The surface this nanobody covers is a stretch of β-strands and their adjoining loops, mixing aromatic, aliphatic and charged side chains. It belongs to a haemolysin activator HlyB C-terminal domain-containing protein from Simonsiella muelleri.

The target sequence, which may be one domain of that protein: MKTERVISRGQKHITYAHLGVDYLNILSEFGGSKIDMQSPKLGVVQTGLSHSQTLDSGIWISGFTVERGTGLFGAKDLDTSPFSSHFTNFLANTSLAQYRRKGNWIIRNQHTLAAQHSDDDLYSTKQISITDRNSVRGFNQYSLNGNTGIYAQNTLFAKKYLPNQFSIEPYIGIDGGWVKDEGWQRAFGGAVGLNVAYGNHWQMGVESAYGFAFSKNSDKIRQRQITASLRMMF

The starting nanobody: QVQLVESGGGLVQAGGSLRLSCAASGIDILLADLAWYRQDPGKQRALVARIDIAGFTNYDDSVKGRFTISRDNAKNTVHLQMNSLKPEDTAVYYCNAQSEQTGRQYWGQGTQVTVSS

Structure prediction before any mutation:
């Protein structure tokens, strides 16, 4: 359950506060037995601020959230798990999109940055991950998570409207992130892709992404992920 | 729950003007691309005017210079000023919003515009 209240709204901005309560109950089993370290029961209270601002040729969005793991809904620490159901977690994010027209193309550079910090031992469902689709692209079988971390994703889009309601949108991106998991670990990524749309009826996309990561022990991980998507609207 | 509610349609004589309005709830139009579409019976919806999140506008050739799309982010509304109306402009007009964050599109129920000669 989440409640939002607009604090300020204008022609070039909106600012709101939010308050939310979440319950998460995950059961993980092996051979019919519960795996306590992967079976969190969490009652989470959240509060924060969000600000969106139009610029001359773009939009800037920022948010800050504090999460508090509590005893709500019967959540409690398990003796058999090193992870805490009582925690404090700070989350910050910002994004910037800028647009310019160049001939028949609309160029958009988009930048996202997110950070998280907690001094508590969080279950994985509350840790920051830097190796997923919304962070450092290109990983499919490698995961870097932690209680504290930061990532940035940067994409340059070029969109062209074509005859008969078609549009194409090639893009290229570069990403980076750091996370604390038994020391600081890093990941970097890049992506190229293409979106194609037909009016308001459908859009499809293909992306090839490449990721590499350095562990604290100088291990080098390299992965590639190819993704396709289709969205239909009637 | 996202809702788009159009108003301002009706019957007008050729050469007249109408101002369509679309009130949005459940979505902040500051973070959305906005458009007006028209639909003739038995045909697909066709783009009339679009205004994106950065304020860039695009119009169908048949309405350039006569129609103006605008957004009022403070009131969470989008408008279509329709001047020098022609009988050919007769159609059902739909408000459209596409979230910049999710890519999801939302549609209003439409408002009838009828231009008599």

Residues are numbered sequentially along each chain, not by an antibody scheme. All structures and shifts in binding are computed predictions, not measurements. Each variant changes the binder and is compared with the template, the best design so far. The first template is the starting nanobody, which has no reliably predicted position on the target.

True or false: I53W/Q98M is predicted to cost the binder some of its binding. True, predicted binding is lost. The changes put a bulky ring in CDR2 and replace a polar CDR3 amide with a nonpolar chain. Neither design docks convincingly, so contacts cannot explain the decline, and the template stays.

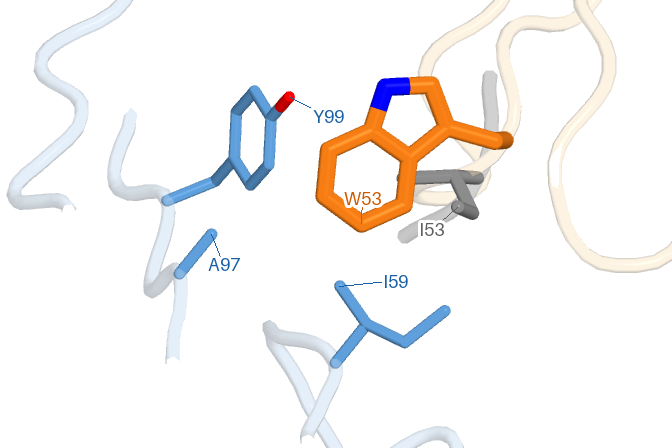
I53W beside target Ile59, Ala97 and Tyr99, with the old side chain gray, the new one orange and target residues blue. The close-ups each come from a single predicted structure, whose polar contacts are dashed; only those that persist from model to model count as bonds in the text.

So if I introduce I53S/G103I, does modelled binding go down? Yes, it drops. Ser53 makes a CDR2 position small and polar, while Ile103 adds a branched side chain where CDR3 had a flexible glycine. The placement is still too uncertain to blame either change, and both are discarded.

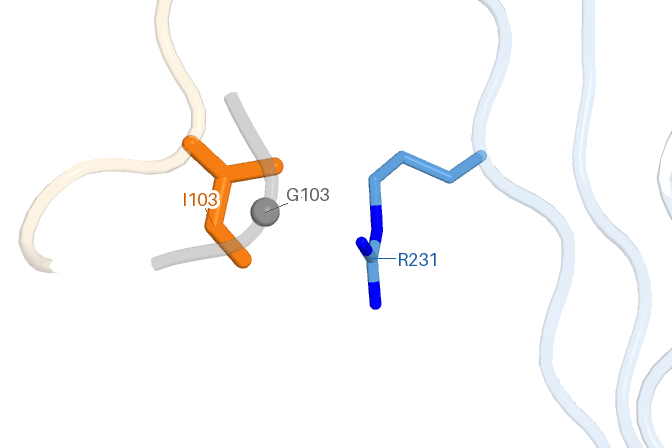
G103I beside target Arg231.

Does the A54P/R104Q variant outperform the template in predicted binding? Yes, it outperforms and becomes the template. The binder now settles into a definite position, with Pro54 of CDR2 against target Tyr99 and Gln104 of CDR3 making no consistent contact. Proline stiffens a loop and sits well on aromatic rings. Removing an arginine may also ease the approach to a surface with several positive charges, so the credit cannot be divided.

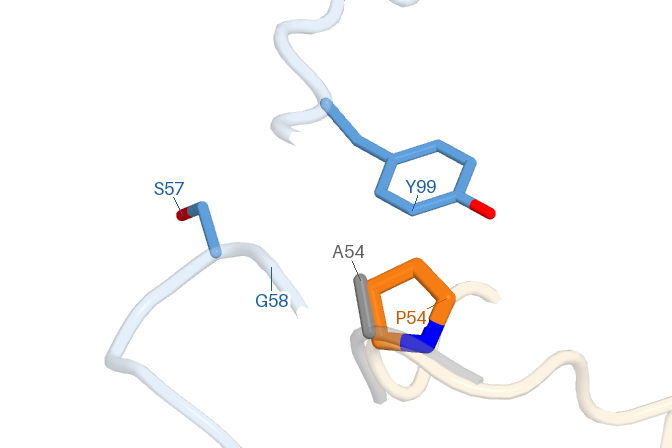
A54P with target Ser57, Gly58 and Tyr99.

Does R50Y/Q105A help or hurt in the model? Neither, so the template stays. In CDR2, Arg50 only grazes target Tyr161, whereas Tyr50 rests against it and forms a hydrogen bond. In CDR3, Ala105 meets target Asn200 and Met233 just as Gln105 does, and binder Asn96 gains a hydrogen bond to that asparagine. The extra bonds bring no predicted advantage.

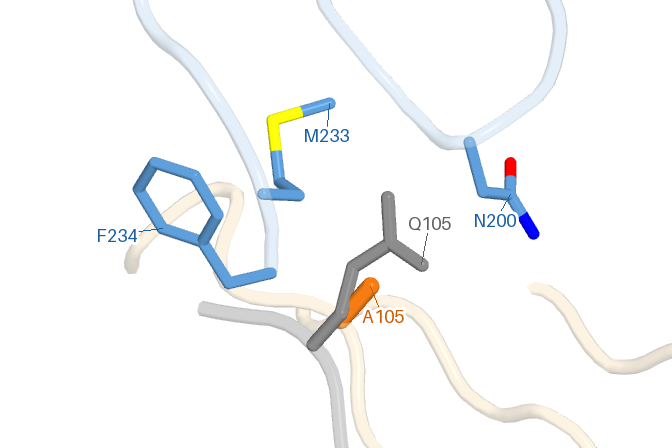
Q105A with target Asn200, Met233 and Phe234.

Would ordering D28W/D52H be expected to give me a better binder than I have now? Yes, a better one is predicted, and it takes over as template. In CDR1, Trp28 gives up the aspartate's salt bridge to target Arg9, keeps its contact with Ile14 and adds Val6. In CDR2, Asp52 has no lasting partner, but His52 lies against target Ile106 and Tyr161, which plausibly suit a ring better than a carboxylate. Binder Leu30 and Gln44 also reach target Ile59 and His201, respectively.

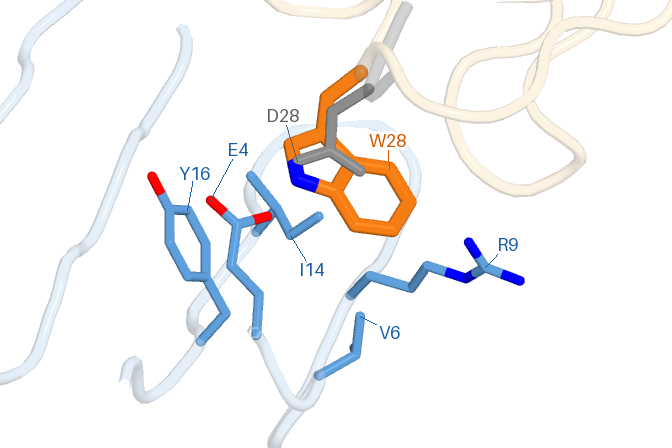
D28W with target Val6, Arg9, Ile14 and Tyr16.

Is predicted binding lost with W28D/N58D? No, it is gained, and both changes are kept. The restored Asp28 leaves target Val6 and Ile14, recovers the Arg9 salt bridge and hydrogen-bonds to Tyr16. In CDR2, Asp58 turns the asparagine's hydrogen bond with target Arg101 into a salt bridge. Binder Asp33 and Gln98 gain hydrogen bonds to target Tyr161, although the contacts of binder Gln44 with target His201 and of binder Ile53 with target Ile59 disappear. Pairing acids with the two arginines is a likely benefit, and the dispensable tryptophan suggests that His52 mattered more in the previous gain.

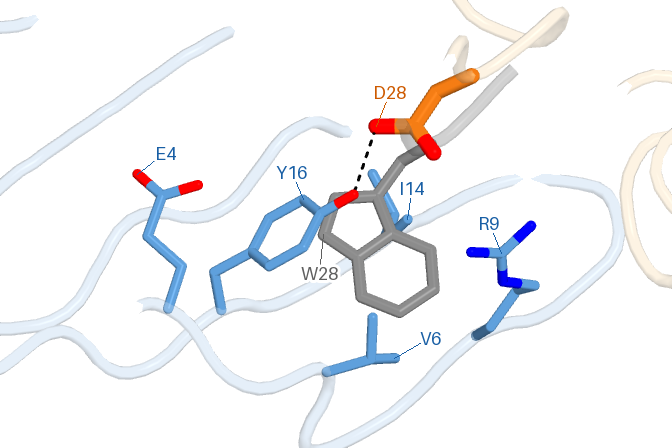
W28D with target Val6, Arg9, Ile14 and Tyr16.

True or false: R50M/F56E would weaken the modelled binding. True, and by a large margin, so the template stays. Met50 loses the arginine's contact with target Tyr161. In CDR2, Phe56 spans target Tyr99, Arg100, Arg101 and Ile106, while Glu56 reaches only Arg101, forming a salt bridge. Binder Asp28 also loses target Tyr16, and binder Asp33 loses its bond to target Tyr161. A charge pair seems a poor replacement for broad aromatic contact, though Met50 may share the blame.

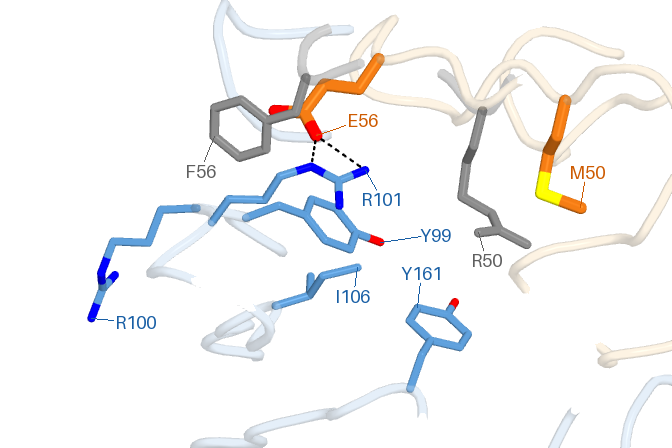
R50M/F56E with target Tyr99, Arg100, Arg101, Ile106 and Tyr161.

If I introduce I29V/L30M, does predicted binding go down? No, it goes up, making this the template. Both changes are in CDR1, where position 29 has no regular target contact before or after. Met30 retains the leucine's contacts with target His13, Thr54 and Ile59, drops Lys12, and adds Ile14 and Ser52. Framework residues Asn73 and Asn76 also engage target Arg9. Flexible methionine may fit this patch more closely, but Val29 could help by reshaping the loop.

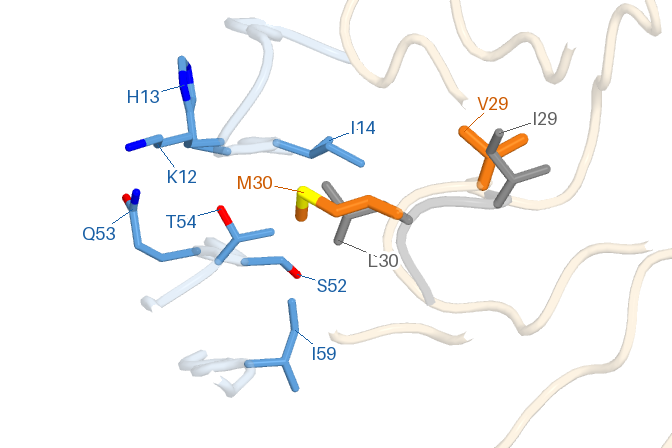
I29V/L30M with target Lys12, His13, Ile14, Ser52, Thr54 and Ile59.

Is the M30N/T102Q variant predicted to outperform the template? No, it underperforms and is dropped. Asn30 keeps target Ile14 and hydrogen-bonds to Ser52, but loses His13, Thr54 and Ile59. In CDR3, Thr102 only brushes target Gln203 and Arg231, while the backbone of Gln102 bonds to Gln203. Binder Gln98 also gains a hydrogen bond to target Ser167. The new bonds apparently fail to make up for the lost nonpolar coverage at position 30.

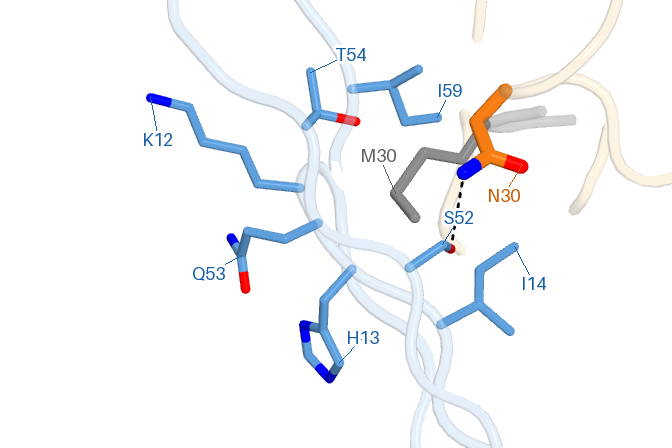
M30N with target His13, Ile14, Ser52, Thr54 and Ile59.

Does H52T/I53L help or hurt predicted binding? It hurts badly, and the template is unchanged. His52 touches target Ile106 and Tyr161 and hydrogen-bonds to Arg101, whereas the shorter Thr52 holds none of them. Leu53 keeps the isoleucine's contact with target Tyr99 and adds Ile59. Binder Thr57 loses its backbone bond to target Arg101, and binder Glu100 loses contact with target Tyr99 and Arg108. The missing histidine is the likelier cause, though leucine's different shape could also disturb CDR2.

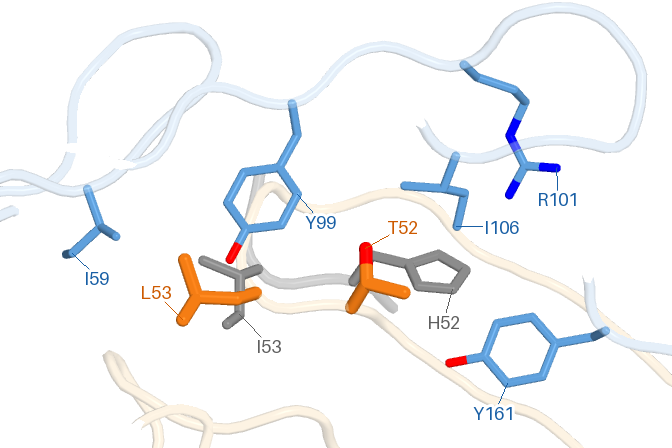
H52T/I53L with target Ile59, Tyr99, Arg101, Ile106 and Tyr161.

Would ordering R50L/Q104S give me a better binder, according to the model? No, an equivalent one, so it is not adopted. Leu50 has only a faint version of the arginine's contact with target Tyr161, and position 104 swaps a glancing touch on target Gln203 for one on Arg231. Binder His52 loses its hydrogen bond to target Arg101 with no net penalty, suggesting that its ring contacts matter more. The tolerance at position 50 also points to F56E as the main problem in R50M/F56E.

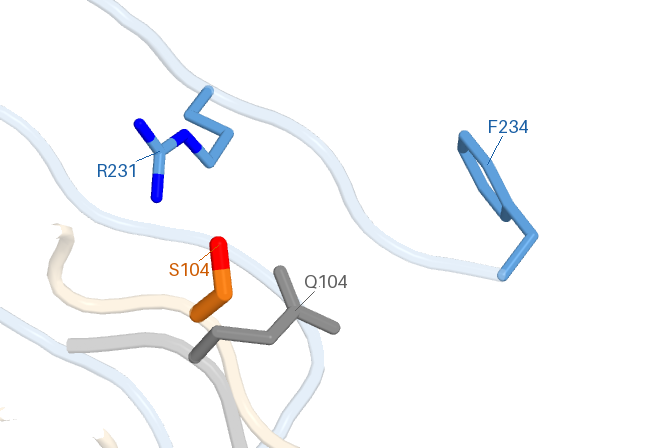
Q104S with target Arg231 and Phe234.

Is binding expected to be lost with T102E/Q104L? No, it is preserved, and the template stays. Glu102 replaces the threonine's marginal contacts with a backbone hydrogen bond to target Gln203, as Gln102 does. Leu104 lies against target Arg231 and Met233, where the glutamine only skims Gln203. This part of CDR3 appears permissive, which makes M30N the stronger suspect in M30N/T102Q.

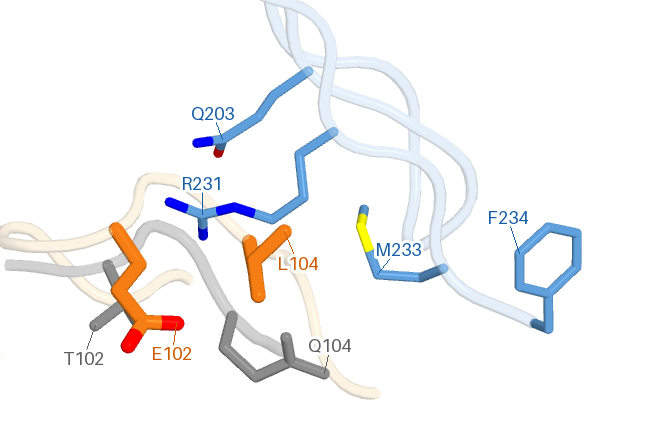
T102E/Q104L with target Gln203, Arg231 and Met233.

True or false: I53G/F56T would cost the binder some predicted binding. True, a great deal is lost, and the variant is set aside. In the template, Ile53 and Phe56 both touch target Tyr99, and Phe56 also covers Arg100, Arg101 and Ile106. With glycine and threonine, the binder no longer docks reliably. Removing two hydrophobic side chains probably strips CDR2 of its hold, and glycine may loosen the loop as well.

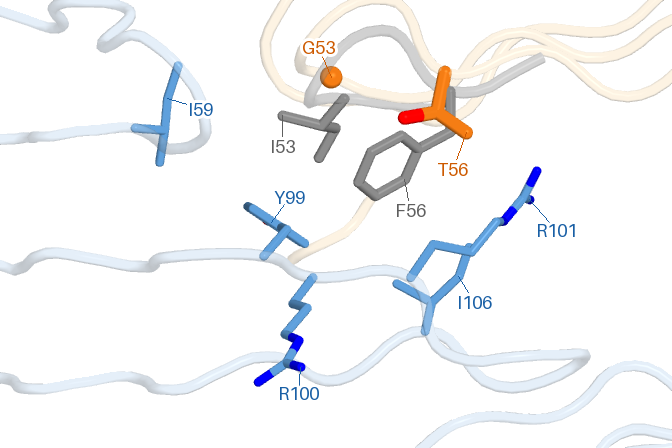
I53G/F56T laid onto the template's pose, with target Ile59, Tyr99, Arg100, Arg101 and Ile106.

So if I introduce G103Y/Q104V, does computed binding go down? No, it holds steady, and the template remains. Gly103 and Gln104 hardly meet target Gln203. Tyr103 reaches across target Lys159, Ser167, Glu169 and residues 195 to 197, with hydrogen bonds to Ser167 and the neighbouring backbone, while Val104 touches target Arg231. The contacts do not explain why so much added interface brings no predicted gain.

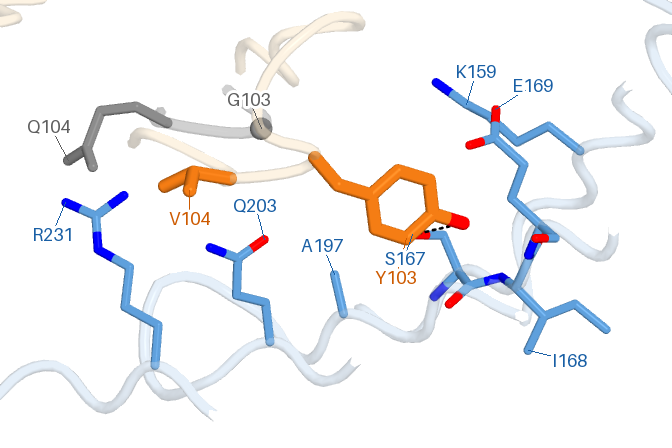
G103Y/Q104V with target Lys159, Ser167, Glu169, Ala197, Gln203 and Arg231.

Does the I53V/Q98R variant outperform the template in modelled binding? Yes, it outperforms, and both changes are kept. Val53 remains β-branched and hydrophobic, holding target Tyr99 and adding Ile59. Gln98 only grazes target Lys159 and Tyr161, but the longer Arg98 lies along Tyr161 and hydrogen-bonds to Ser167. Binder Gln105 gains a bond to the backbone of target Gly199, while binder Phe56 leaves target Tyr99. Arginine often pairs well with an aromatic ring, but similar contacts appear in variants that do not improve, so the cause is uncertain.

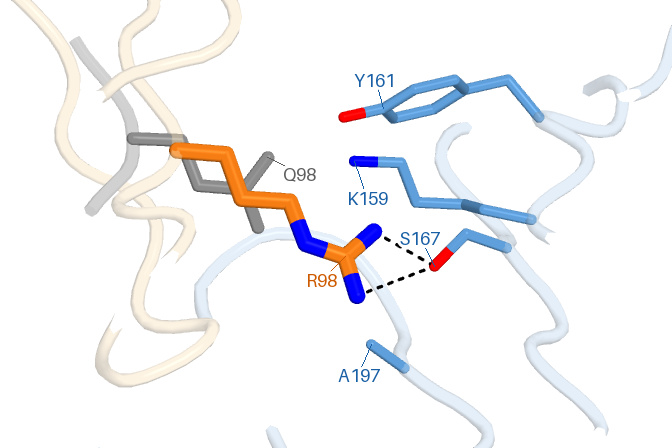
Q98R with target Lys159, Tyr161, Ser167 and Ala197.

That variant is the best design overall, with a confidently modelled interface and far better predicted binding than the start. It carries I29V/L30M/D52H/I53V/A54P/N58D/Q98R/R104Q.

Its sequence: QVQLVESGGGLVQAGGSLRLSCAASGIDVMLADLAWYRQDPGKQRALVARIHVPGFTDYDDSVKGRFTISRDNAKNTVHLQMNSLKPEDTAVYYCNARSEQTGQQYWGQGTQVTVSS

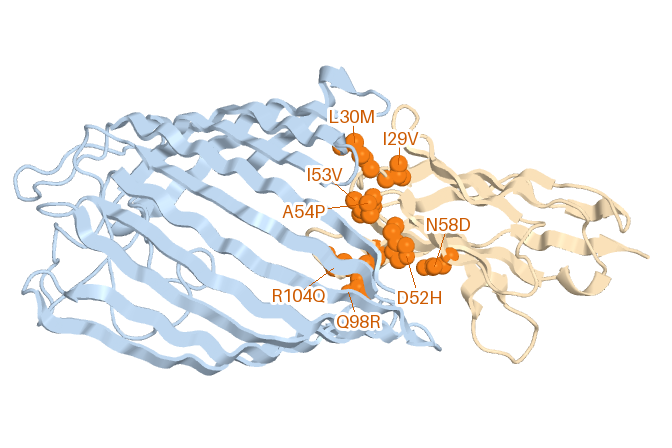
The final complex, with the target pale blue, the binder pale orange and side chains that differ from the start as orange spheres.

What does this target want from a binder? Because the changes come in pairs, single-position preferences are inferences. The predictions favor a CDR2 built on rings and compact hydrophobic groups: His52 against target Ile106 and Tyr161, Val53 against target Ile59 and Tyr99, Pro54 on target Tyr99, and Phe56 across target Arg100, Arg101 and Ile106. In CDR1 they favor nonpolar Met30 at target His13 and Ser52, alongside binder Leu31, which covers target Ser52, Ile59 and Ile61.

Around these, the best model pairs binder Asp28, Asp33, Asp58 and Glu100 with target Arg9, Lys159, Arg101 and Arg108, respectively, although Asp33 and Glu100 are never varied. Binder Arg98 lies on target Tyr161, and framework residues 72 to 76 meet the target around Arg9 to Gln11.

Binder positions 50 and 102 to 105 accept several substitutions, but added contacts there bring no predicted gain by themselves. The predictions argue against replacing the rings at 52 and 56 with small or acidic side chains, moving 53 far from a modest aliphatic residue, or making 30 short and polar, even when the change supplies a new hydrogen bond or salt bridge.